Q: The target is a DUF7878 domain-containing protein from Dickeya: MKYISCVQKIKIEYSGLSFGSATTGPQLLSEVEGILIVRFDDEVFLSEDGILLLELAKDLSNWLKIGGDFAYYSMDYEDGPILSFKEAGGFWEVRSSWSEYACNGIDMLAIVNGVESFISSLAFDLKLKNIDVSLSIL

The starting binder is this nanobody, numbered sequentially along its chain: ELQLVESGGGLVQAGGSLTVSCAASGFTFGNYAMHWSRQAPGKERELVATIYMLRSTDYADTVKGRFTISRDNAKNTLYLQMNSLKPEDTAMYYCARHKLQNETDYYWGQGTQVTVSG

Backbone model:
């Protein structure tokens, strides 16, 4: 495992949203997918197609409400975690089992900002498609 | 071993103020959202206030503007400042933290009784 230190920003982004037939309910978690892109200080750390972005957003939303360590495993994949946050000594490590690199020594605020931006962007884009996730899923 | 120990409850007159505290141990306190809940006799437990990891807060409508949740991460202590107390605020007050597996499951303290007279 290779570590990148002095990371100041994490961006959790996506592209290529695709949908199934559901507009409400838990079936959306298996149908809203796209390319997940995670950047450390604008450098791409993770870029993966076929990610259940709403499933990820739901797990991240729960992390914002609860805290502690985070690990996202997708229902579509046997291996993982695809994205994880782990605290050590007041600083955080961000990793993926699909990457040989990890971010080390980042603060919680940078992670929370990246997570909130991702959730807000996804909720906005879904609302433009008449899919409102704010009340029942996020 | 995770422990949450509430203190500072007591009898107070309507319109008065009281602060309750919760001492936390057995986990990295600053990494978790923390909650105050209360239970009046014969009623269900209700969430009163939440303070998140970066110290933003949420309140139940029944206490908004009167109660203030805060935390001291260096002392592993959670606080609830209660002002303008009403008889309907009479309850056992519990410090709580979510379990990781389930949003409806909590670790709870033993509670501290707040009784508002008049």
């Amino acid at each position: 495992m290779k570590y990148i230190s002095c990371v100041q920003k994490i961006k959790i982004e996506y592209s290529g949203l695709s949908f199934g037939s559901a507009t409400t309910g838990p079936q959306l978690l298996s149908e809203v997918e796209g390319i997940l892109i995670v950047r450390f200080d604008d450098e791409v750390f993770l870029s993966e197609d076929g990610i259940l972005l709403l499933e990820l957003a739901k797990d991240l939303s729960n992390w914002l409400k609860i805290g502690g360590d985070f690990a996202y495993y997708s229902m579509d994949y046997e291996d993982g975690p695809i994205l994880s946050f782990k605290e050590a000594g007041g600083f955080w490590e961000v990793r993926s089992s699909w990457s040989e690199y990890a971010c080390n020594g980042i603060d919680m605020l940078a992670i929370v900002n990246g997570v909130e931006s991702f959730i807000s962007s996804l909720a906005f884009d879904l609302k433009l498609k008449n899919i409102d996730v704010s009340l029942s899923i996020l | 071993e995770l422990q949450l120990v509430e203190s500072g409850g007591g009898l107070v007159q309507a319109g008065g103020s009281l602060t309750v505290s919760c001492a936390a141990s057995g986990f990295t306190f600053g990494n978790y959202a923390m909650h105050w809940s209360r239970q009046a006799p014969g009623k269900e437990r209700e969430l009163v206030a939440t303070i998140y990891m970066l110290r933003s807060t949420d309140y139940a409508d029944t206490v908004k503007g009167r109660f203030t949740i805060s935390r001291d991460n260096a002392k592993n202590t959670l606080y609830l400042q209660m002002n303008s107390l009403k008889p309907e605020d009479t309850a056992m007050y519990y410090c709580a933290r979510h379990k990781l597996q389930n949003e409806t499951d909590y670790y709870w303290g033993q509670g501290t009784q707040v009784t508002v007279s008049g």

A: All structures and binding outcomes discussed here are predicted by a model, not measured.

Q: Is the binder edit Lys99Arg bad news for binding?

A: No, the prediction is neutral. Lys99, in CDR3, only grazes the target's Ile66, and arginine finds no lasting contact. Exchanging positive side chains at this fringe seems to matter little. The starting design remains the running best.

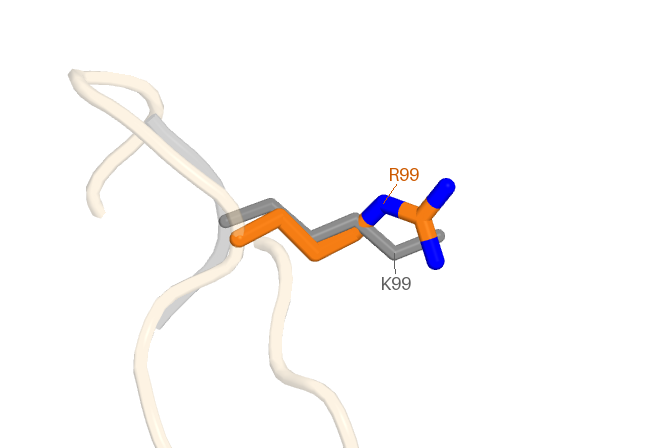
Close-up of Lys99Arg, with the old side chain gray and the new one orange; target residues, otherwise blue, are too distant to be drawn. Dashes in these pictures mark polar contacts in a single prediction; the text goes by what most predictions agree on, which may be fewer bonds.

Q: Weaker or stronger: the binder with His98Ile?

A: Much weaker, by prediction. His98 in CDR3 rests against the target's Ile66, and with isoleucine the binder cannot be placed reliably. A branched aliphatic group may be a poor substitute for the flat, polar ring, even beside a hydrophobic partner.

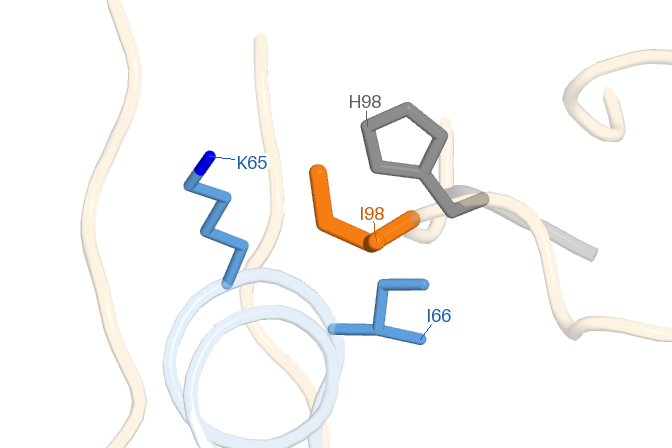
His98Ile laid onto the earlier design's pose, beside target Lys65 and Ile66.

Q: Characterise the binding outcome of Asn31Thr, Tyr32Asp and Leu100Asp together.

A: Severely impaired predicted binding. In CDR1, Asn31 hydrogen-bonds to the target's Gly68 and Glu87, while Tyr32 covers its Gly67 and Gly68. Leu100 in CDR3 only brushes target Ile66. The variant has no dependable pose. Disrupting CDR1 is a plausible cause, but this trial cannot separate the edits.

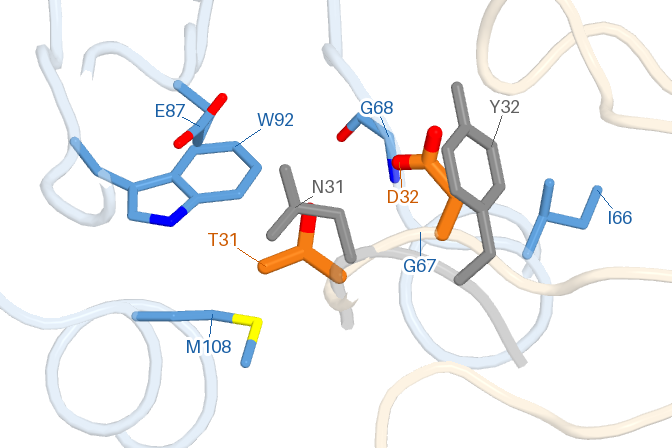
Asn31Thr and Tyr32Asp, with target Ile66, Gly67, Gly68, Glu87, Trp92 and Met108.

Q: I only have budget for variants that improve binding. Does Thr28Phe with Met53Trp and Glu103Asp qualify?

A: It doesn't; predicted binding drops sharply. Met53 in CDR2 lies against the target's Gly67 and Met108, whereas binder Thr28 and Glu103 make only glancing contact. Rigid, bulky tryptophan may not fit where flexible methionine does, though with combined edits and an uncertain pose, that is conjecture.

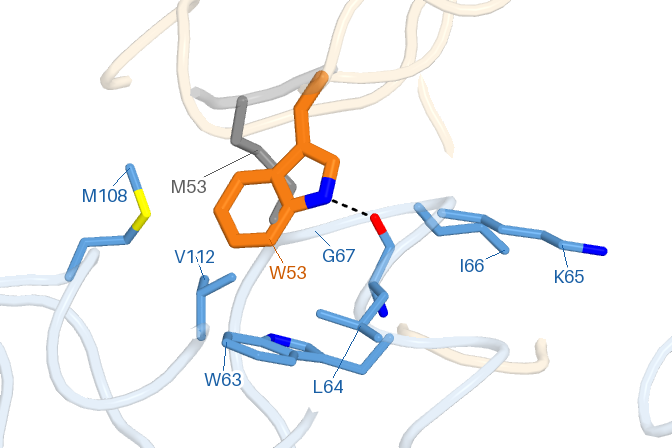
Met53Trp, with target Trp63 through Gly67, Met108 and Val112.

Q: Is Leu54Glu bad news for binding?

A: Yes, predicted binding suffers greatly. Leu54 in CDR2 sits on a hydrophobic helical patch formed by the target's Met108, Leu109 and Val112. Glutamate leaves the binder without a convincing placement, probably because burying a charge on that surface is costly.

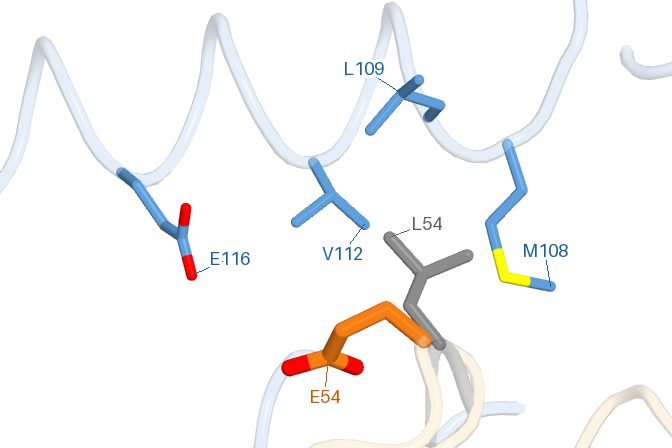
Leu54Glu laid onto the earlier design's pose, with target Met108, Leu109, Val112 and Glu116.

Q: Weaker or stronger: the binder with Ala33Gly, Leu54Val and Glu103Leu?

A: Weaker, the model predicts. Ala33 in CDR1 nestles against the target's Ile66, and their backbones share a hydrogen bond. Glycine removes its methyl group, valine shortens binder residue 54's reach toward the hydrophobic patch, and leucine removes a peripheral CDR3 charge. The new pose is uncertain, so no single edit can be blamed.

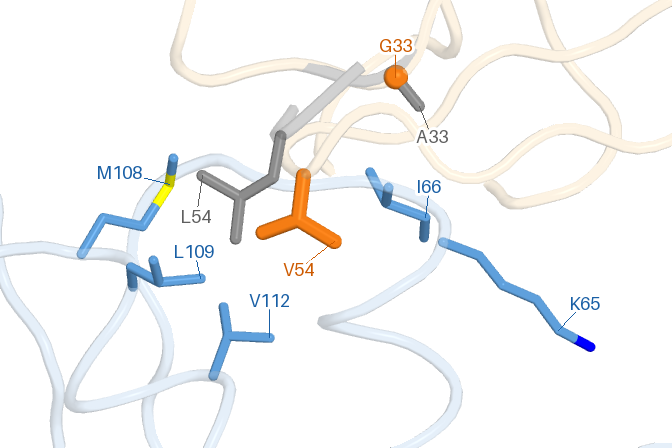
Leu54Val and Ala33Gly, with target Lys65, Ile66, Met108, Leu109 and Val112.

Q: Characterise the outcome of Tyr32Ser, Lys99Val and Glu103Leu.

A: Greatly impaired binding is predicted. Binder Lys99 and Glu103 only skim the target helix around Ile66, while Tyr32 lies over the adjoining glycine loop. Losing that ring may matter most, but there is no trustworthy pose to confirm it.

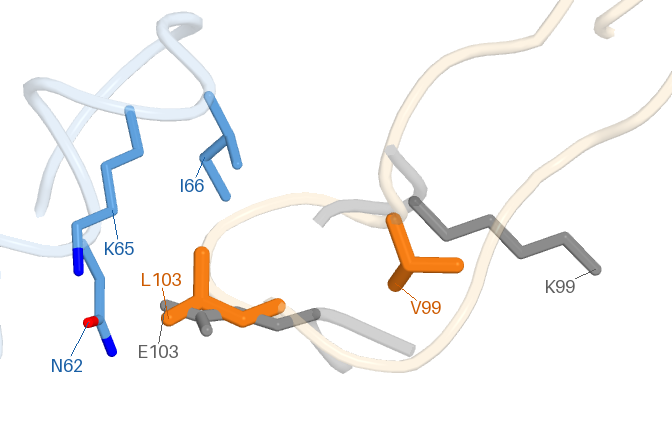
Glu103Leu and Lys99Val, with target Asn62, Lys65 and Ile66.

Q: Does Glu103Asp alone qualify for my budget?

A: It doesn't; predicted binding is flat. Glu103 in CDR3 lightly touches the target's Asn62, Lys65 and Ile66. The shorter aspartate keeps the charge and still grazes Asn62 and Ile66, so apparently little of value changes.

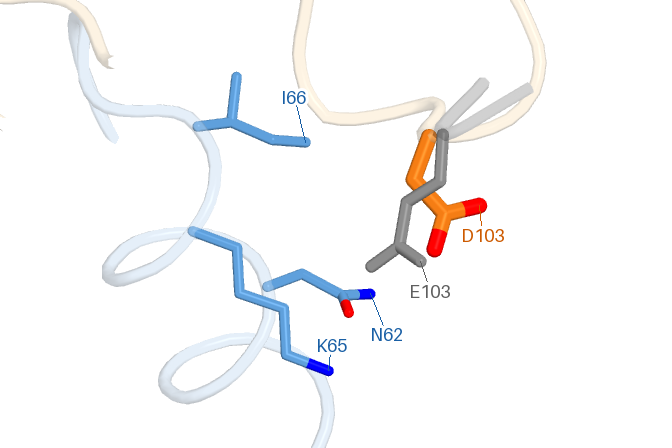
Glu103Asp, with target Asn62, Lys65 and Ile66.

Q: Frankly, is Asn31Tyr bad news?

A: Yes, modelled binding suffers badly. Binder Asn31 makes a backbone-to-backbone hydrogen bond with target Gly68, hydrogen-bonds to Glu87, and fits against Glu87, Trp92 and Met108. Tyrosine yields no reliable pose, suggesting that this niche suits a compact polar side chain better than a large ring.

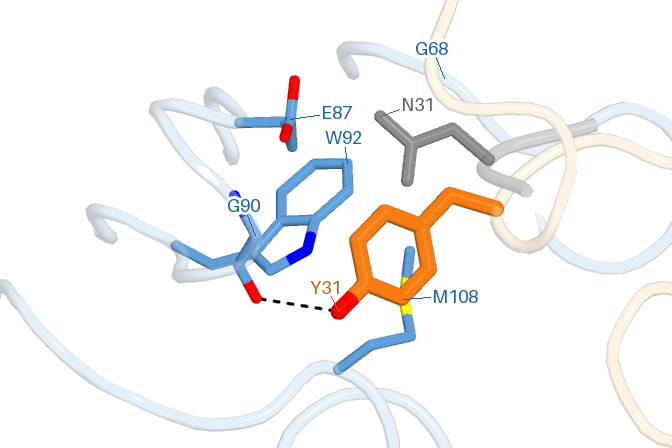
Asn31Tyr, with target Gly68, Glu87, Gly90, Trp92 and Met108.

Q: Weaker or stronger: the binder with Tyr32Asp alone?

A: Far weaker in the prediction. The target's Gly67 and Gly68 have no side chains, which lets the binder's tyrosine lie close to their backbone. Small, charged aspartate presumably cannot supply that broad surface, and the model settles on no clear complex.

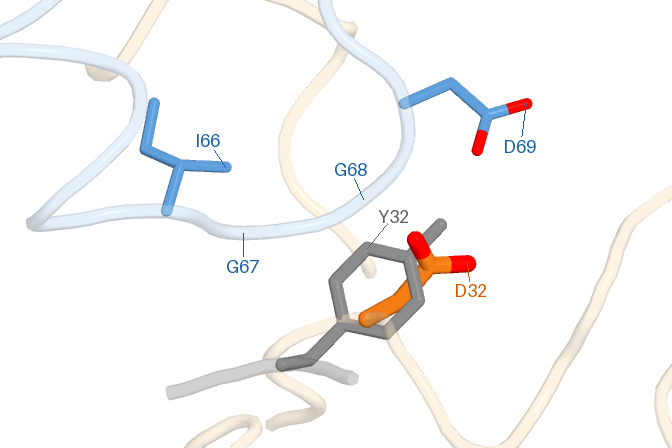
Tyr32Asp, with target Ile66, Gly67, Gly68 and Asp69.

Q: Characterise the outcome of Ala33Leu, Lys99Leu and Glu103Val.

A: Heavily impaired predicted binding. All three add hydrophobic surface near the target's Ile66, yet the binder's placement becomes uncertain. Leucine may crowd the close backbone contact made by binder Ala33, although the CDR3 edits could also contribute.

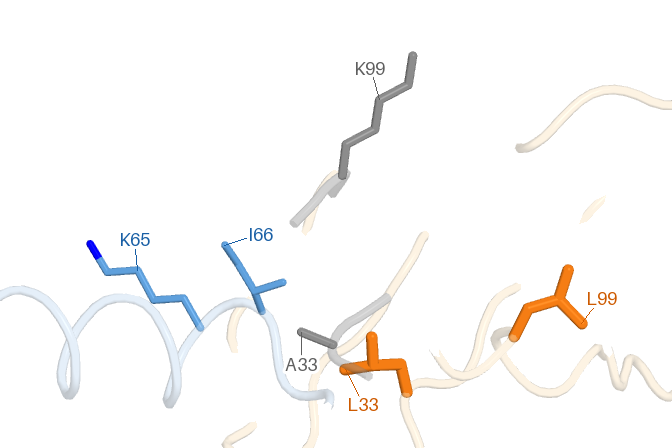
Ala33Leu and Lys99Leu, with target Lys65 and Ile66.

Q: My budget covers only improvements. Does Glu103Leu alone qualify?

A: It qualifies; predicted binding goes up. Where glutamate only skims the target's Asn62, Lys65 and Ile66, leucine settles against them, probably because it suits Ile66 and the hydrocarbon stem of Lys65. Nearby, binder Leu100 gains contact with target Gly68, and binder Gln101 gains a hydrogen bond to the backbone of target Ala71.

This variant becomes the running best, and Glu103Leu is carried forward. The earlier losses in trials containing it likely stem from the accompanying edits.

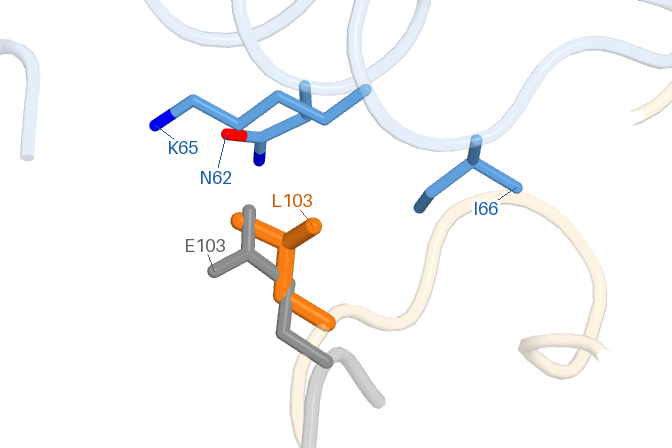
Glu103Leu, with target Asn62, Lys65 and Ile66.

Q: Is adding Ala33Gly, His98Phe and Asn102Ser bad news?

A: Yes, predicted binding falls far below the running best. Binder residue 33 loses its backbone hydrogen bond and snug fit with target Ile66, keeping only faint contact there and with Lys65. In CDR3, Phe98 leans on Ile66 as histidine does, and Ser102 stays as marginal as asparagine. The contacts point toward the flexible glycine, without clearing the other edits.

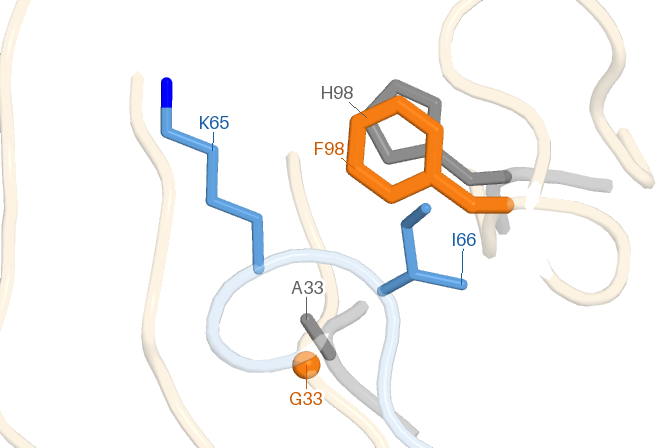
Ala33Gly and His98Phe, with target Lys65 and Ile66.

Q: Weaker or stronger: the binder with Tyr32Arg, Leu54Arg and Gln101Met?

A: Much weaker, as modelled. In the running best, Tyr32 covers the target's glycines, Leu54 meets its Leu109 and Val112, and Gln101 touches its Phe70 and bonds to Ala71. The variant cannot be placed with confidence. Putting charges against two uncharged surfaces is a likely cause, though no edit is isolated.

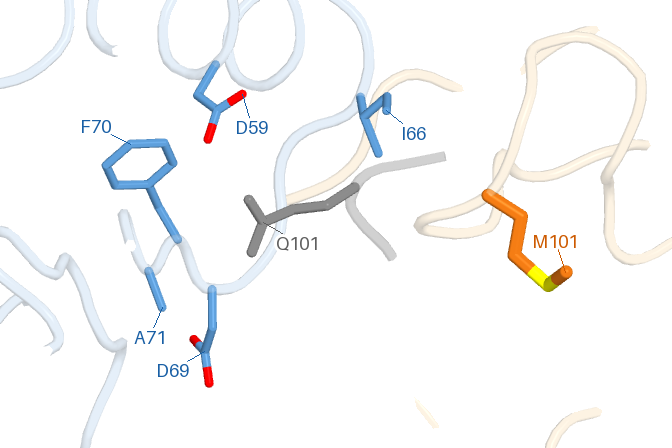
Gln101Met laid onto the earlier design's pose, with target Asp59, Ile66, Asp69, Phe70 and Ala71.

Q: Characterise the binding outcome of Thr28Tyr.

A: Impaired binding, by prediction. Thr28 in CDR1 scarcely reaches the target's Glu87, while tyrosine presses against it. The contacts do not explain the loss, but they show that more contact need not mean a better design.

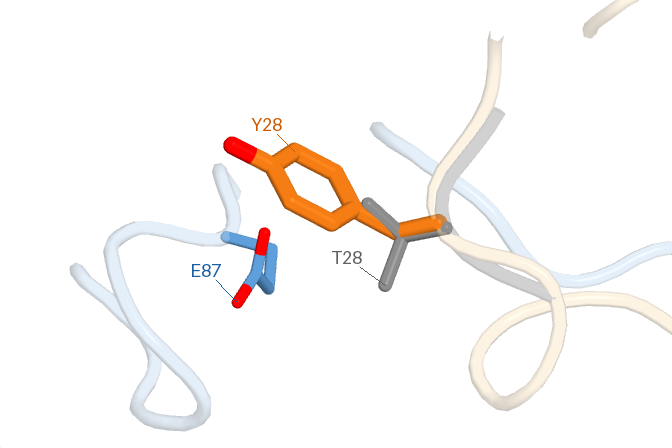
Thr28Tyr, with target Glu87.

Q: Does Gln101Asn earn a place in my budget?

A: It doesn't; expected binding is about level. The shorter CDR3 amide gives up target Phe70 and the hydrogen bond to Ala71, and merely brushes Ile66. Binder Leu100 also loses its contact with target Gly68. Those interactions therefore look dispensable. The running best keeps Gln101.

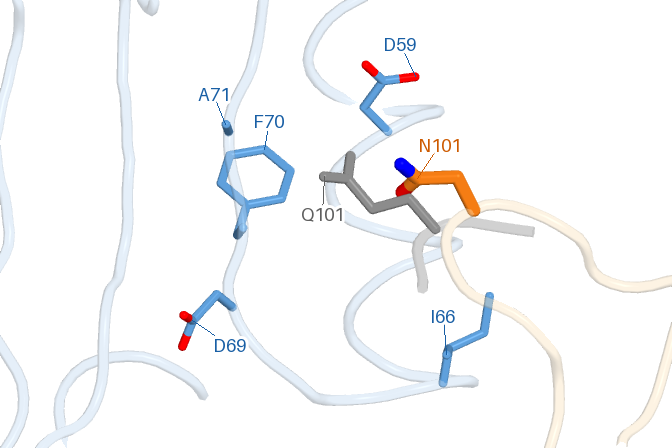
Gln101Asn, with target Asp59, Ile66, Asp69, Phe70 and Ala71.

Q: Is Tyr32Gln bad news for binding?

A: Yes, computed binding suffers severely. Glutamine only grazes the target's Ile66, Gly67 and Gly68, where tyrosine lies firmly on the glycines. Binder Met53 gains contact with target Trp63, while binder Asn31 loses target Met108. Since a neutral replacement also fares poorly, the ring itself seems important.

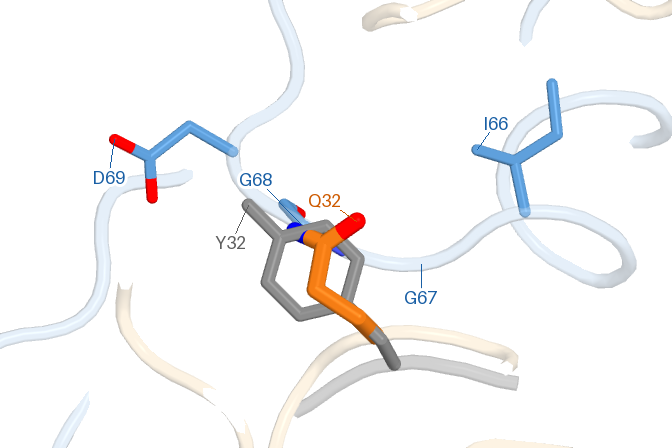
Tyr32Gln, with target Ile66, Gly67, Gly68 and Asp69.

Q: Weaker or stronger: the binder with Leu100Asp, Gln101Asn and Asn102Ser?

A: Stronger in the prediction, making this the running best. Binder Leu100 rests on the target's Gly68 and Asp69, whereas aspartate holds no lasting contact. Binder Asn101 gives up target Phe70 and Ala71 and only skims Ile66, as residue 102 does before and after.

The contacts do not account for the gain. Smaller polar residues might suit an exposed stretch of CDR3, but that is inference. Gln101Asn alone is neutral and the other edits are not isolated, so the credit belongs to the set.

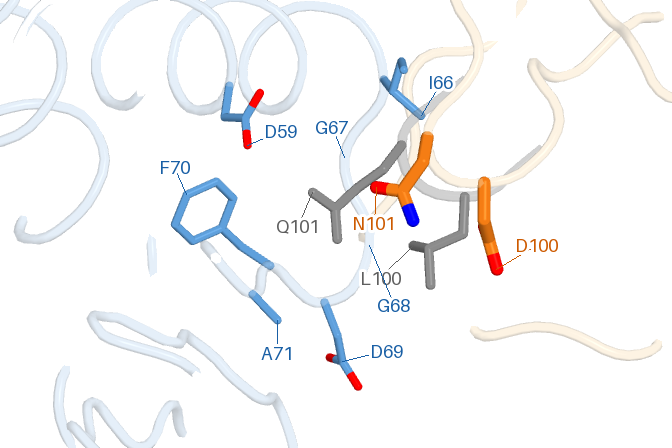
Gln101Asn and Leu100Asp, with target Asp59 and Ile66 through Ala71.

Q: Which design is best overall?

A: The one carrying Leu100Asp, Gln101Asn, Asn102Ser and Glu103Leu. It is predicted to bind far better than the start, with a confidently modelled interface.

Its sequence is: ELQLVESGGGLVQAGGSLTVSCAASGFTFGNYAMHWSRQAPGKERELVATIYMLRSTDYADTVKGRFTISRDNAKNTLYLQMNSLKPEDTAMYYCARHKDNSLTDYYWGQGTQVTVSG

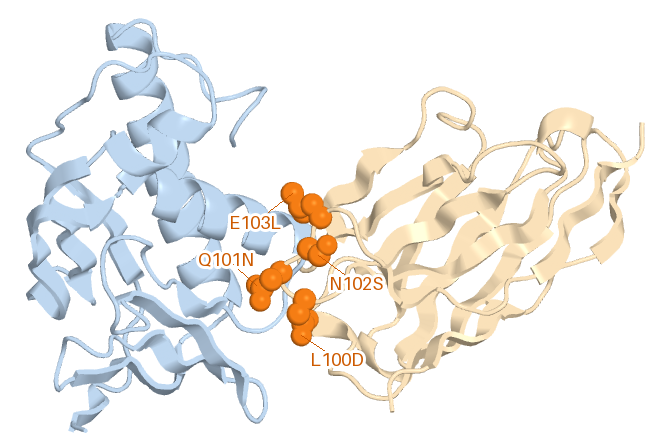
The whole final complex, with the target pale blue, the binder pale orange and side chains that differ from the start as orange spheres.

Q: What does this target want from a binder?

A: The predictions favor a close fit around the target's helix end at Ile66 and the glycine loop that follows. In CDR1, that means compact, polar Asn31 bonding to target Gly68 and Glu87, aromatic Tyr32 over the glycines, and probably small Ala33, whose backbone bonds to Ile66.

In CDR2, they favor hydrophobic Leu54 on the target's Met108, Leu109 and Val112, with flexible Met53 alongside. Binder Tyr52 contacts target Lys65, though no trial varies it. In CDR3, they favor His98 against target Ile66 and nonpolar Leu103 along the same helix, while binder positions 100 to 102 can be small and polar with little contact.

The edits to avoid, by these predictions, are removing the binder's ring at 32, placing a charge at 54, putting tyrosine at 28 or 31, and swapping His98 for isoleucine. Glycine or leucine at 33 and tryptophan at 53 also look risky, though that evidence comes only from combined edits.